Scientist: What is the target?

Colleague: It is the specificity subunit S of a type I restriction-modification system from Secundilactobacillus, possibly just one domain of it.

Scientist: These are the sequences of the target and the starting minibinder.

Target: MYLFKGHVWEQRKLSELSKIFDSARISNSLWTNKGVPYLRSSDINTESRQDVLNISLELFQKLDKQTGSPKQGDLLIVSGGTPKSVGLTFYKDDNSPIYVQGGAILYAQTSKSSIVDGNFLHFEFLTRRLRKYVHDVMTGISIRHFTVDPVSKTSITFPSITEQQNISGLFDYLDSAIAHHQRELFSRKIMGIKIY

Starting binder: EEDEEDEEDEEEEKKEEFKEEMYSDIFSFLELKRRYKKSPDPEERKALFLEDASEIIDKYSPYLPKEHKEKLKEMILKFVE

Folding the sequences together gives this model.
Amino acid sequence: MYLFKGHVWEQRKLSELSKIFDSARISNSLWTNKGVPYLRSSDINTESRQDVLNISLELFQKLDKQTGSPKQGDLLIVSGGTPKSVGLTFYKDDNSPIYVQGGAILYAQTSKSSIVDGNFLHFEFLTRRLRKYVHDVMTGISIRHFTVDPVSKTSITFPSITEQQNISGLFDYLDSAIAHHQRELFSRKIMGIKIY
Amino acid sequence: EEDEEDEEDEEEEKKEEFKEEMYSDIFSFLELKRRYKKSPDPEERKALFLEDASEIIDKYSPYLPKEHKEKLKEMILKFVE
Repeated sequence: MYLFKGHVWEQRKLSELSKIFDSARISNSLWTNKGVPYLRSSDINTESRQDVLNISLELFQKLDKQTGSPKQGDLLIVSGGTPKSVGLTFYKDDNSPIYVQGGAILYAQTSKSSIVDGNFLHFEFLTRRLRKYVHDVMTGISIRHFTVDPVSKTSITFPSITEQQNISGLFDYLDSAIAHHQRELFSRKIMGIKIY
Repeated sequence: EEDEEDEEDEEEEKKEEFKEEMYSDIFSFLELKRRYKKSPDPEERKALFLEDASEIIDKYSPYLPKEHKEKLKEMILKFVE
């Protein structure tokens, strides 16, 4: 161990840390009401009332062999959408099968990376630095694009994998604590109790 | 059950802006551990870290209940070691 308890943070391109995949785009004639979820950009980090689309298990198995699919520990990245939604991320923390809409959602195979944790990377994408980078490199006018090339070139800063997991645990905790506290404040406001 | 969607949308935007600011501040603070390498004195490094941690806690603790304030401090202090 060197002079400090923590490891020195490194800075490398995302493509050096994890493979990045696009997916197939599936015709609406193949969408179903049940099966494997087929996620669109509007499904990422939204409170939308829209039902999640599905594809059949048989179609999923075929696509999984052809293109792969996000696995537990991978990071979904919105690559096509509104200016607000492009660059949003979703950490896949369970093993349920999903597929993602090609051209709208990319995924980084962080589940197979020994260097970068997918949940840590999720929180790094939430920082002003990375949000600014996405804004600076995204293309298009109405529909914006954050495609494989600029995603691959994203500069990621990171400590050891163990420290990444500790940091993402802190942020997971803060997410939960802030959401609960804000709901409590809103409830008091409705009851006519003001909090300063 | 709310009739005024504009008020709810504005409140949600403020929540997201607050999270972005907090994550950015904490992320930058944790990355600053590289800078503490320049001091050879462990106690000076710890003092510098604790000073920066105090700024984070003071800025964001008003938005947390008391028990979460202490947990935030406890969790941040784990990164000193």

Where is the site?

Colleague: The binder lies against a target helix running through E163 to H181, the stretch from F120 to R128, and the N-terminal segment around F4 and W9. All structures and binding effects here are computed, not measured. Each trial compares one binder mutation with the reference, the best design so far.

Scientist: What would you expect from E81→V, at the binder's C-terminus?

Colleague: Roughly unchanged binding. E81 rests against the target's K5, while valine finds no lasting partner. Binder R34 gains contact with target H7 and a salt bridge to E163, but with no net benefit, so the reference stays.

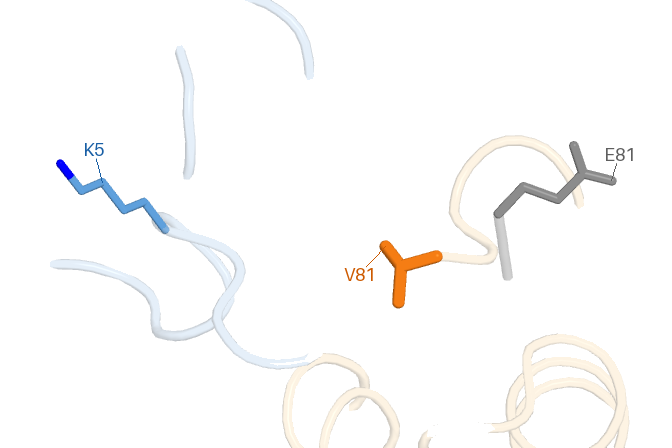
E81→V beside target K5, with the old side chain gray, the new one orange and the target's residues blue. Each close-up shows one of several predicted models, with close polar atoms joined by dashes; the text counts only contacts that most of the models share.

Scientist: Does K38→M, in the first helix, compromise recognition?

Colleague: No, predicted recognition is about the same. Neither side chain holds a contact with the target. The binder shifts and its R34 pairs with target E163, but the mutation is not kept.

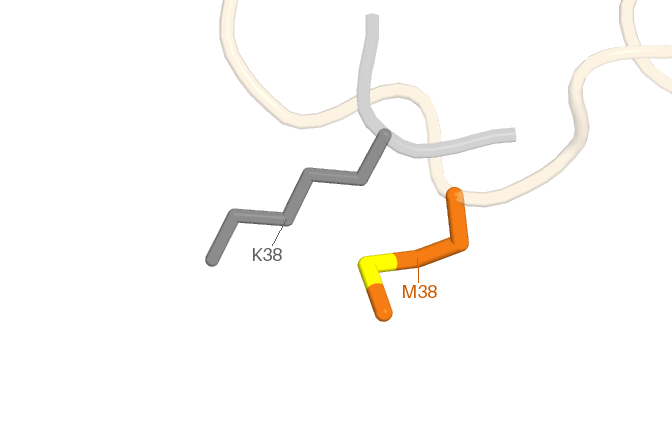
K38→M, with no target residue close enough to draw.

Scientist: Does F27→A, in the same helix, help or hurt?

Colleague: It is predicted to hurt. The F27 ring packs among the target's W9, F120, E124, T127 and F171, whereas alanine only grazes W9, T127 and F171. Removing the ring probably leaves a largely aromatic pocket unfilled. F27 stays.

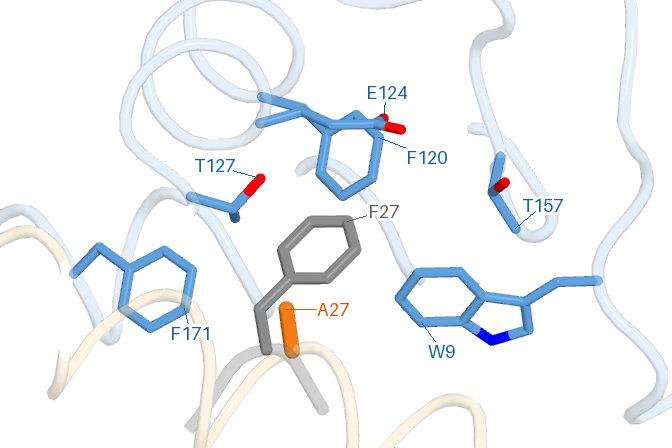
F27→A among target W9, F120, E124, T127, T157 and F171.

Scientist: What would you expect from Y36→W, further along that helix?

Colleague: Probably much the same binding. Tyrosine leans on the target's F4, and the larger tryptophan loses that contact. Elsewhere, binder F27 reaches target F123 and binder L64 reaches L174, which may compensate. The reference stands.

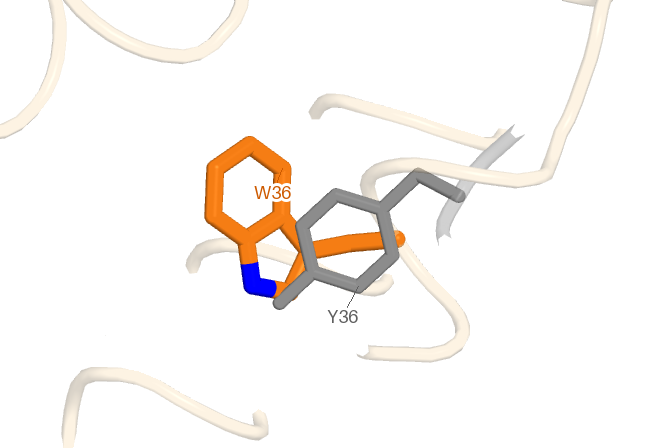
Y36→W, with the old binder laid onto the new pose and no target residue near enough to show.

Scientist: Does E21→W, in the first helix, compromise recognition?

Colleague: No, it is essentially unaffected in the model. Glutamate only brushes the target's R128, while tryptophan packs against it. Aromatic rings often pair well with arginine, yet this brings no clear advantage and is not adopted.

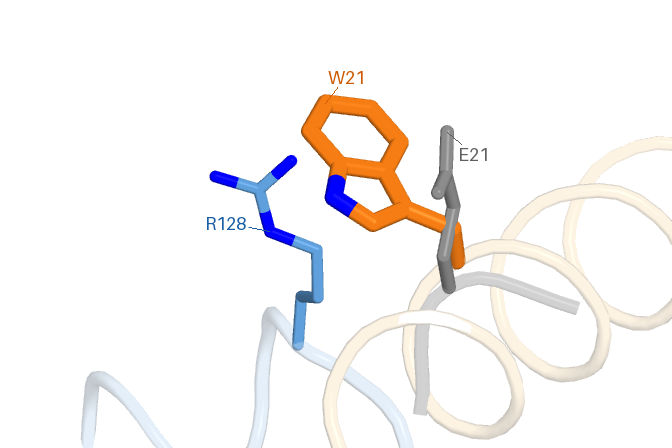
E21→W next to target R128.

Scientist: Back at the C-terminus, does E81→Q help or hurt?

Colleague: Neither, by prediction. Glutamine keeps glutamate's shape without its charge and, like valine, loses the contact with target K5. The two results suggest that contact is dispensable. The reference keeps E81.

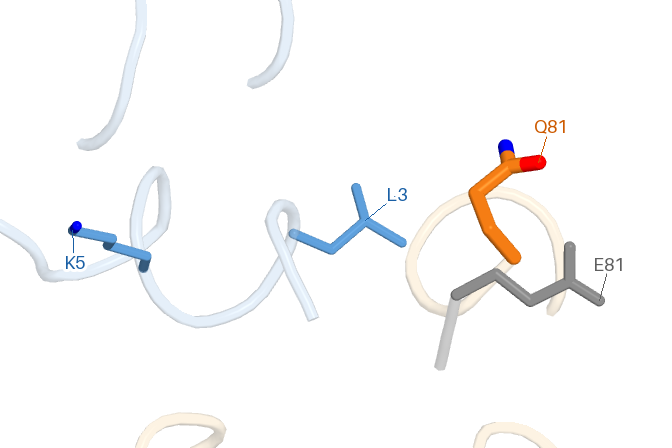
E81→Q near target L3 and K5.

Scientist: What would you expect from K71→Y, in the third helix?

Colleague: Weaker binding, likely. Both side chains pack against the target's Y173, but with tyrosine the binder shifts: its M75 leaves Y173, while its F79 picks up target L3. A rigid ring may fit here less easily than a flexible lysine, so K71 stays.

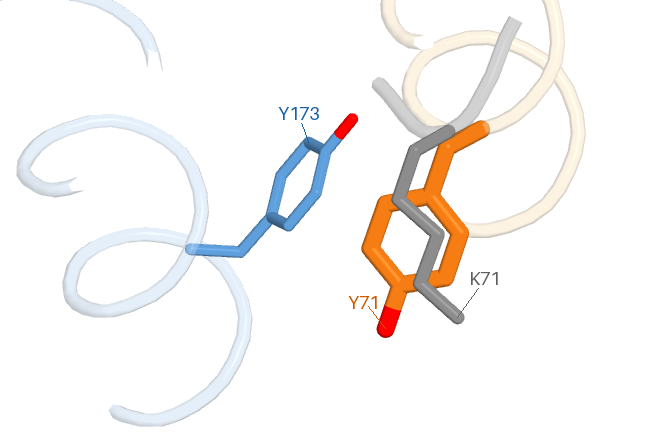
K71→Y against target Y173.

Scientist: Does F79→K, near the end of that helix, compromise recognition?

Colleague: Yes, predicted recognition suffers. Phenylalanine lies against the target's E163, N166 and I167, while lysine only skims F4, E163 and N166. It forms no salt bridge with E163, so it seems to give up packing for nothing in return. It is dropped.

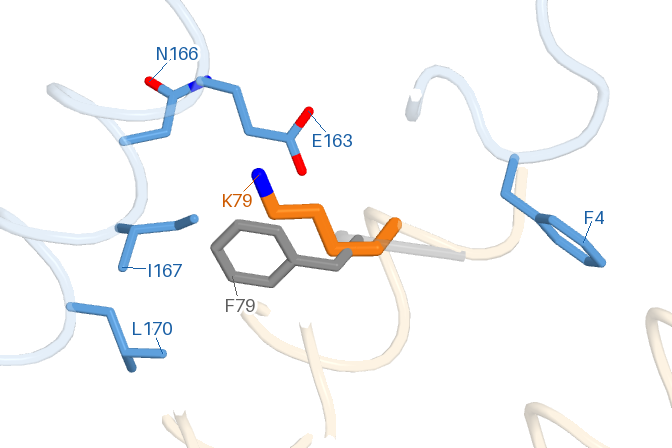
F79→K with target F4, E163, N166, I167 and L170.

Scientist: Does E7→R, near the binder's N-terminus, help or hurt?

Colleague: Neither, in the model. The charge is reversed, but neither residue engages the target steadily, which probably explains the indifference. The reference is unchanged.

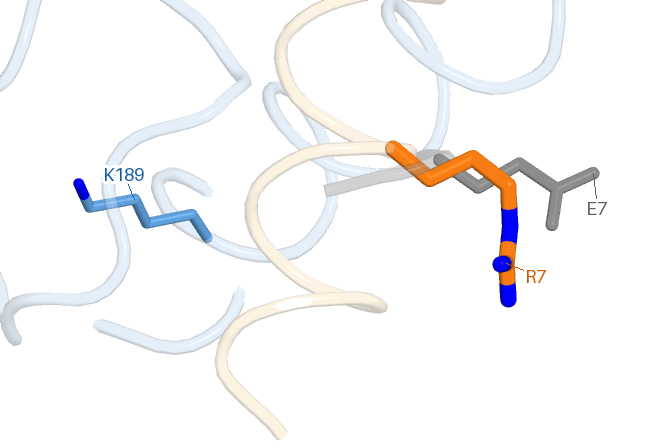
E7→R with target K189.

Scientist: What would you expect from K37→H, late in the first helix?

Colleague: Stronger binding, probably. Lysine packs on the target's F4. Histidine keeps that contact, and its backbone now hydrogen bonds to the backbone of target Y2. Any residue has a backbone, so the ring presumably helps indirectly, by settling the target's N-terminal segment in a position where the bond can form. This design becomes the reference.

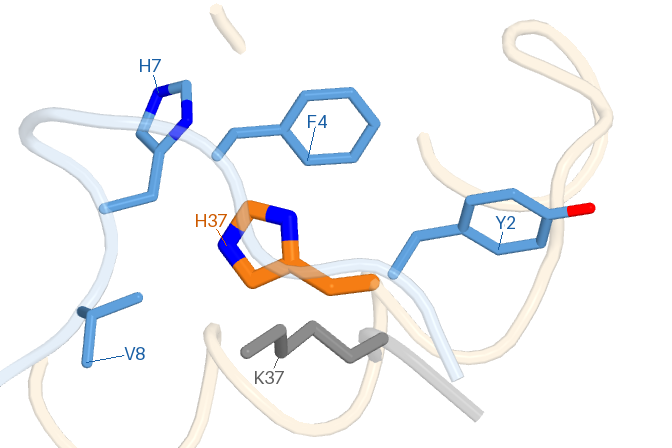
K37→H with target Y2, F4, H7 and V8.

Scientist: With H37 in place, does P65→A, in the loop before the third helix, compromise recognition?

Colleague: No, computed recognition hardly changes. Proline sits against the target's H181, which alanine scarcely reaches. Binder Y36 gains contact with target F4, and a salt bridge from binder E13 to target K84 disappears. With no net gain, P65 stays.

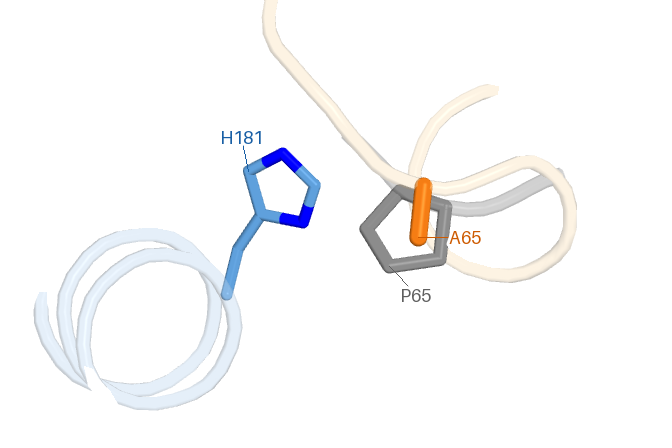
P65→A beside target H181.

Scientist: Does E11→W, early in the first helix, help or hurt?

Colleague: Neither is predicted. Glutamate has no stable partner, whereas tryptophan packs on the target's F186. Binder Y23 also gains contacts with target L174 and the D175 backbone, though the E13 salt bridge is lost. The added aromatic contact does not translate into a better design, and it is set aside.

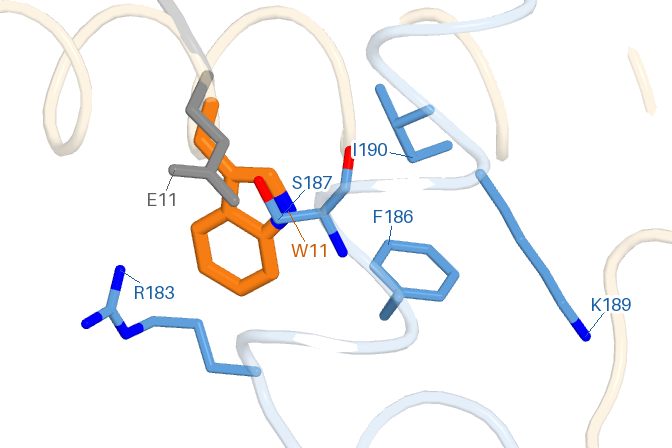
E11→W near target R183, F186, S187, K189 and I190.

Scientist: What would you expect from K15→H, one turn further on?

Colleague: Roughly unchanged binding. In the reference, lysine just brushes the target's Q182 and F186, while histidine packs on Q182. Firmer contact at this edge seems to matter little, so K15 remains.

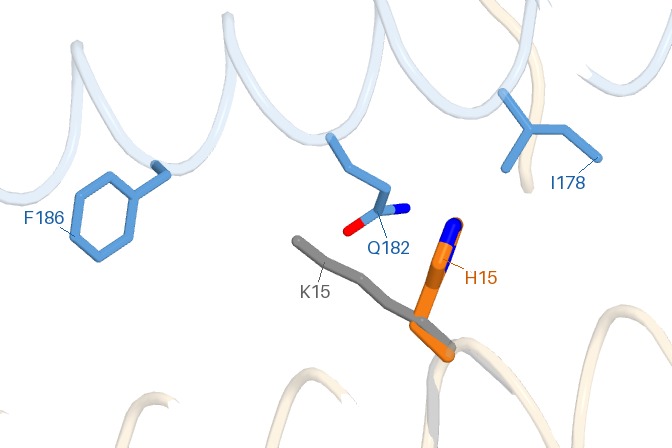
K15→H with target I178, Q182 and F186.

Scientist: Does F79→L, in the third helix, compromise recognition?

Colleague: Yes, it is compromised in the prediction. Leucine keeps the target's N166 and I167 but loses E163. Binder H37 and R45 also come away from target F4, despite new contacts elsewhere. Since lysine falls short too, the position appears to need phenylalanine's broad ring, and being hydrophobic is not enough. F79 stays.

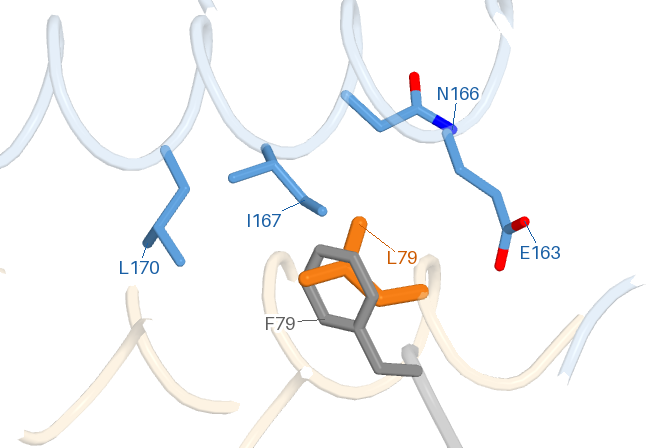
F79→L with target E163, N166, I167 and L170.

Scientist: Does M22→V, in the middle of the first helix, help or hurt?

Colleague: It hurts, by prediction. Methionine extends to the target's L174 and I178, while the short, branched valine only just meets L174. The E13 salt bridge goes too, but P65→A and E11→W lose it without penalty, so reduced reach is the likelier cause. M22 is retained.

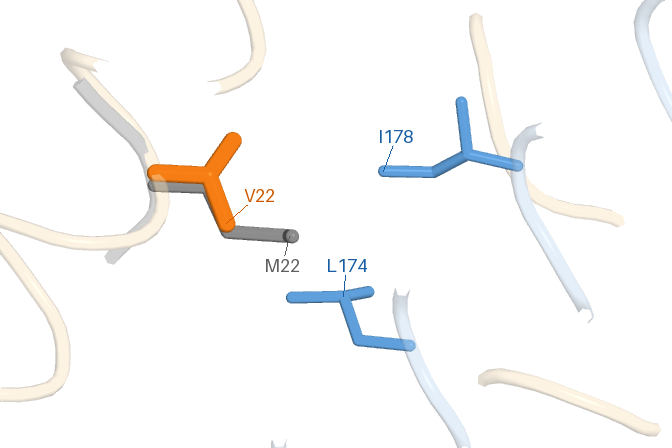
M22→V facing target L174 and I178.

Scientist: What would you expect from L72→Y, in the third helix?

Colleague: Much stronger binding, probably. Leucine packs on the target's L174, and tyrosine spans both L170 and L174, neighbouring turns of the helix. Binder F27, L30 and R45 also gain contacts with target F123, W9 and Y2, respectively. The larger ring plausibly covers more of the hydrophobic face and seats the whole binder better. This becomes the reference.

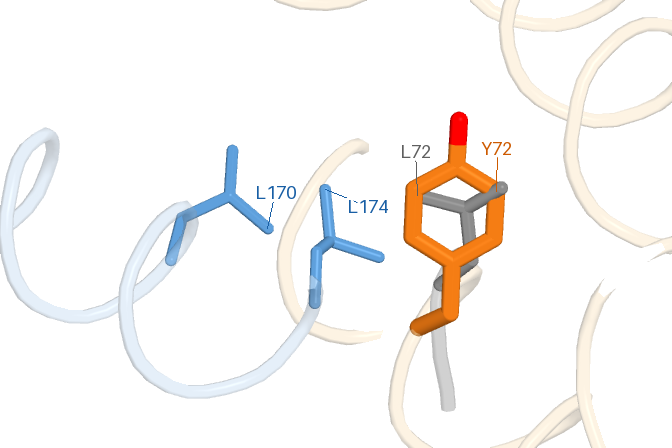
L72→Y against target L170 and L174.

Scientist: Which design comes out best overall?

Colleague: The one carrying K37→H and L72→Y. It is predicted to bind far better than the start, and its interface is modelled with confidence.

Final binder: EEDEEDEEDEEEEKKEEFKEEMYSDIFSFLELKRRYHKSPDPEERKALFLEDASEIIDKYSPYLPKEHKEKYKEMILKFVE

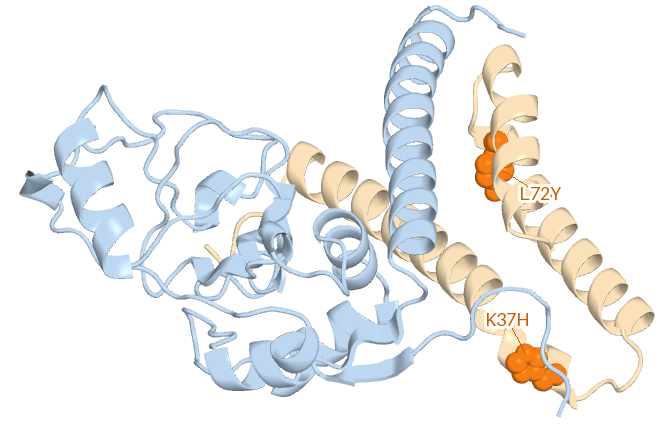
The final complex, with the target pale blue, the binder pale orange and the side chains that differ from the start as orange spheres.

Scientist: So what does this target want from a binder?

Colleague: The predictions favor broad nonpolar coverage of the target's helical face and the aromatic pocket beside it. On the binder, that means a large ring at 27 for the pocket around W9, F120 and F171, a long side chain such as methionine at 22 for L174 and I178, tyrosine at 72 across L170 and L174, and phenylalanine at 79 against E163, N166 and I167. Histidine at 37 is favored against the target's Y2 and F4. Binder Y23, H68 and M75 also line the interface, though no trial tests them.

The predictions argue against shrinking binder residues 22, 27 or 79, putting lysine at 79, or replacing the flexible K71 with tyrosine. The substitutions tried at 7, 11, 15, 21, 36, 38, 65 and 81 make little difference, even when they add a contact. Extra bulk is favored where it extends the central hydrophobic packing, and appears to offer little at the margins.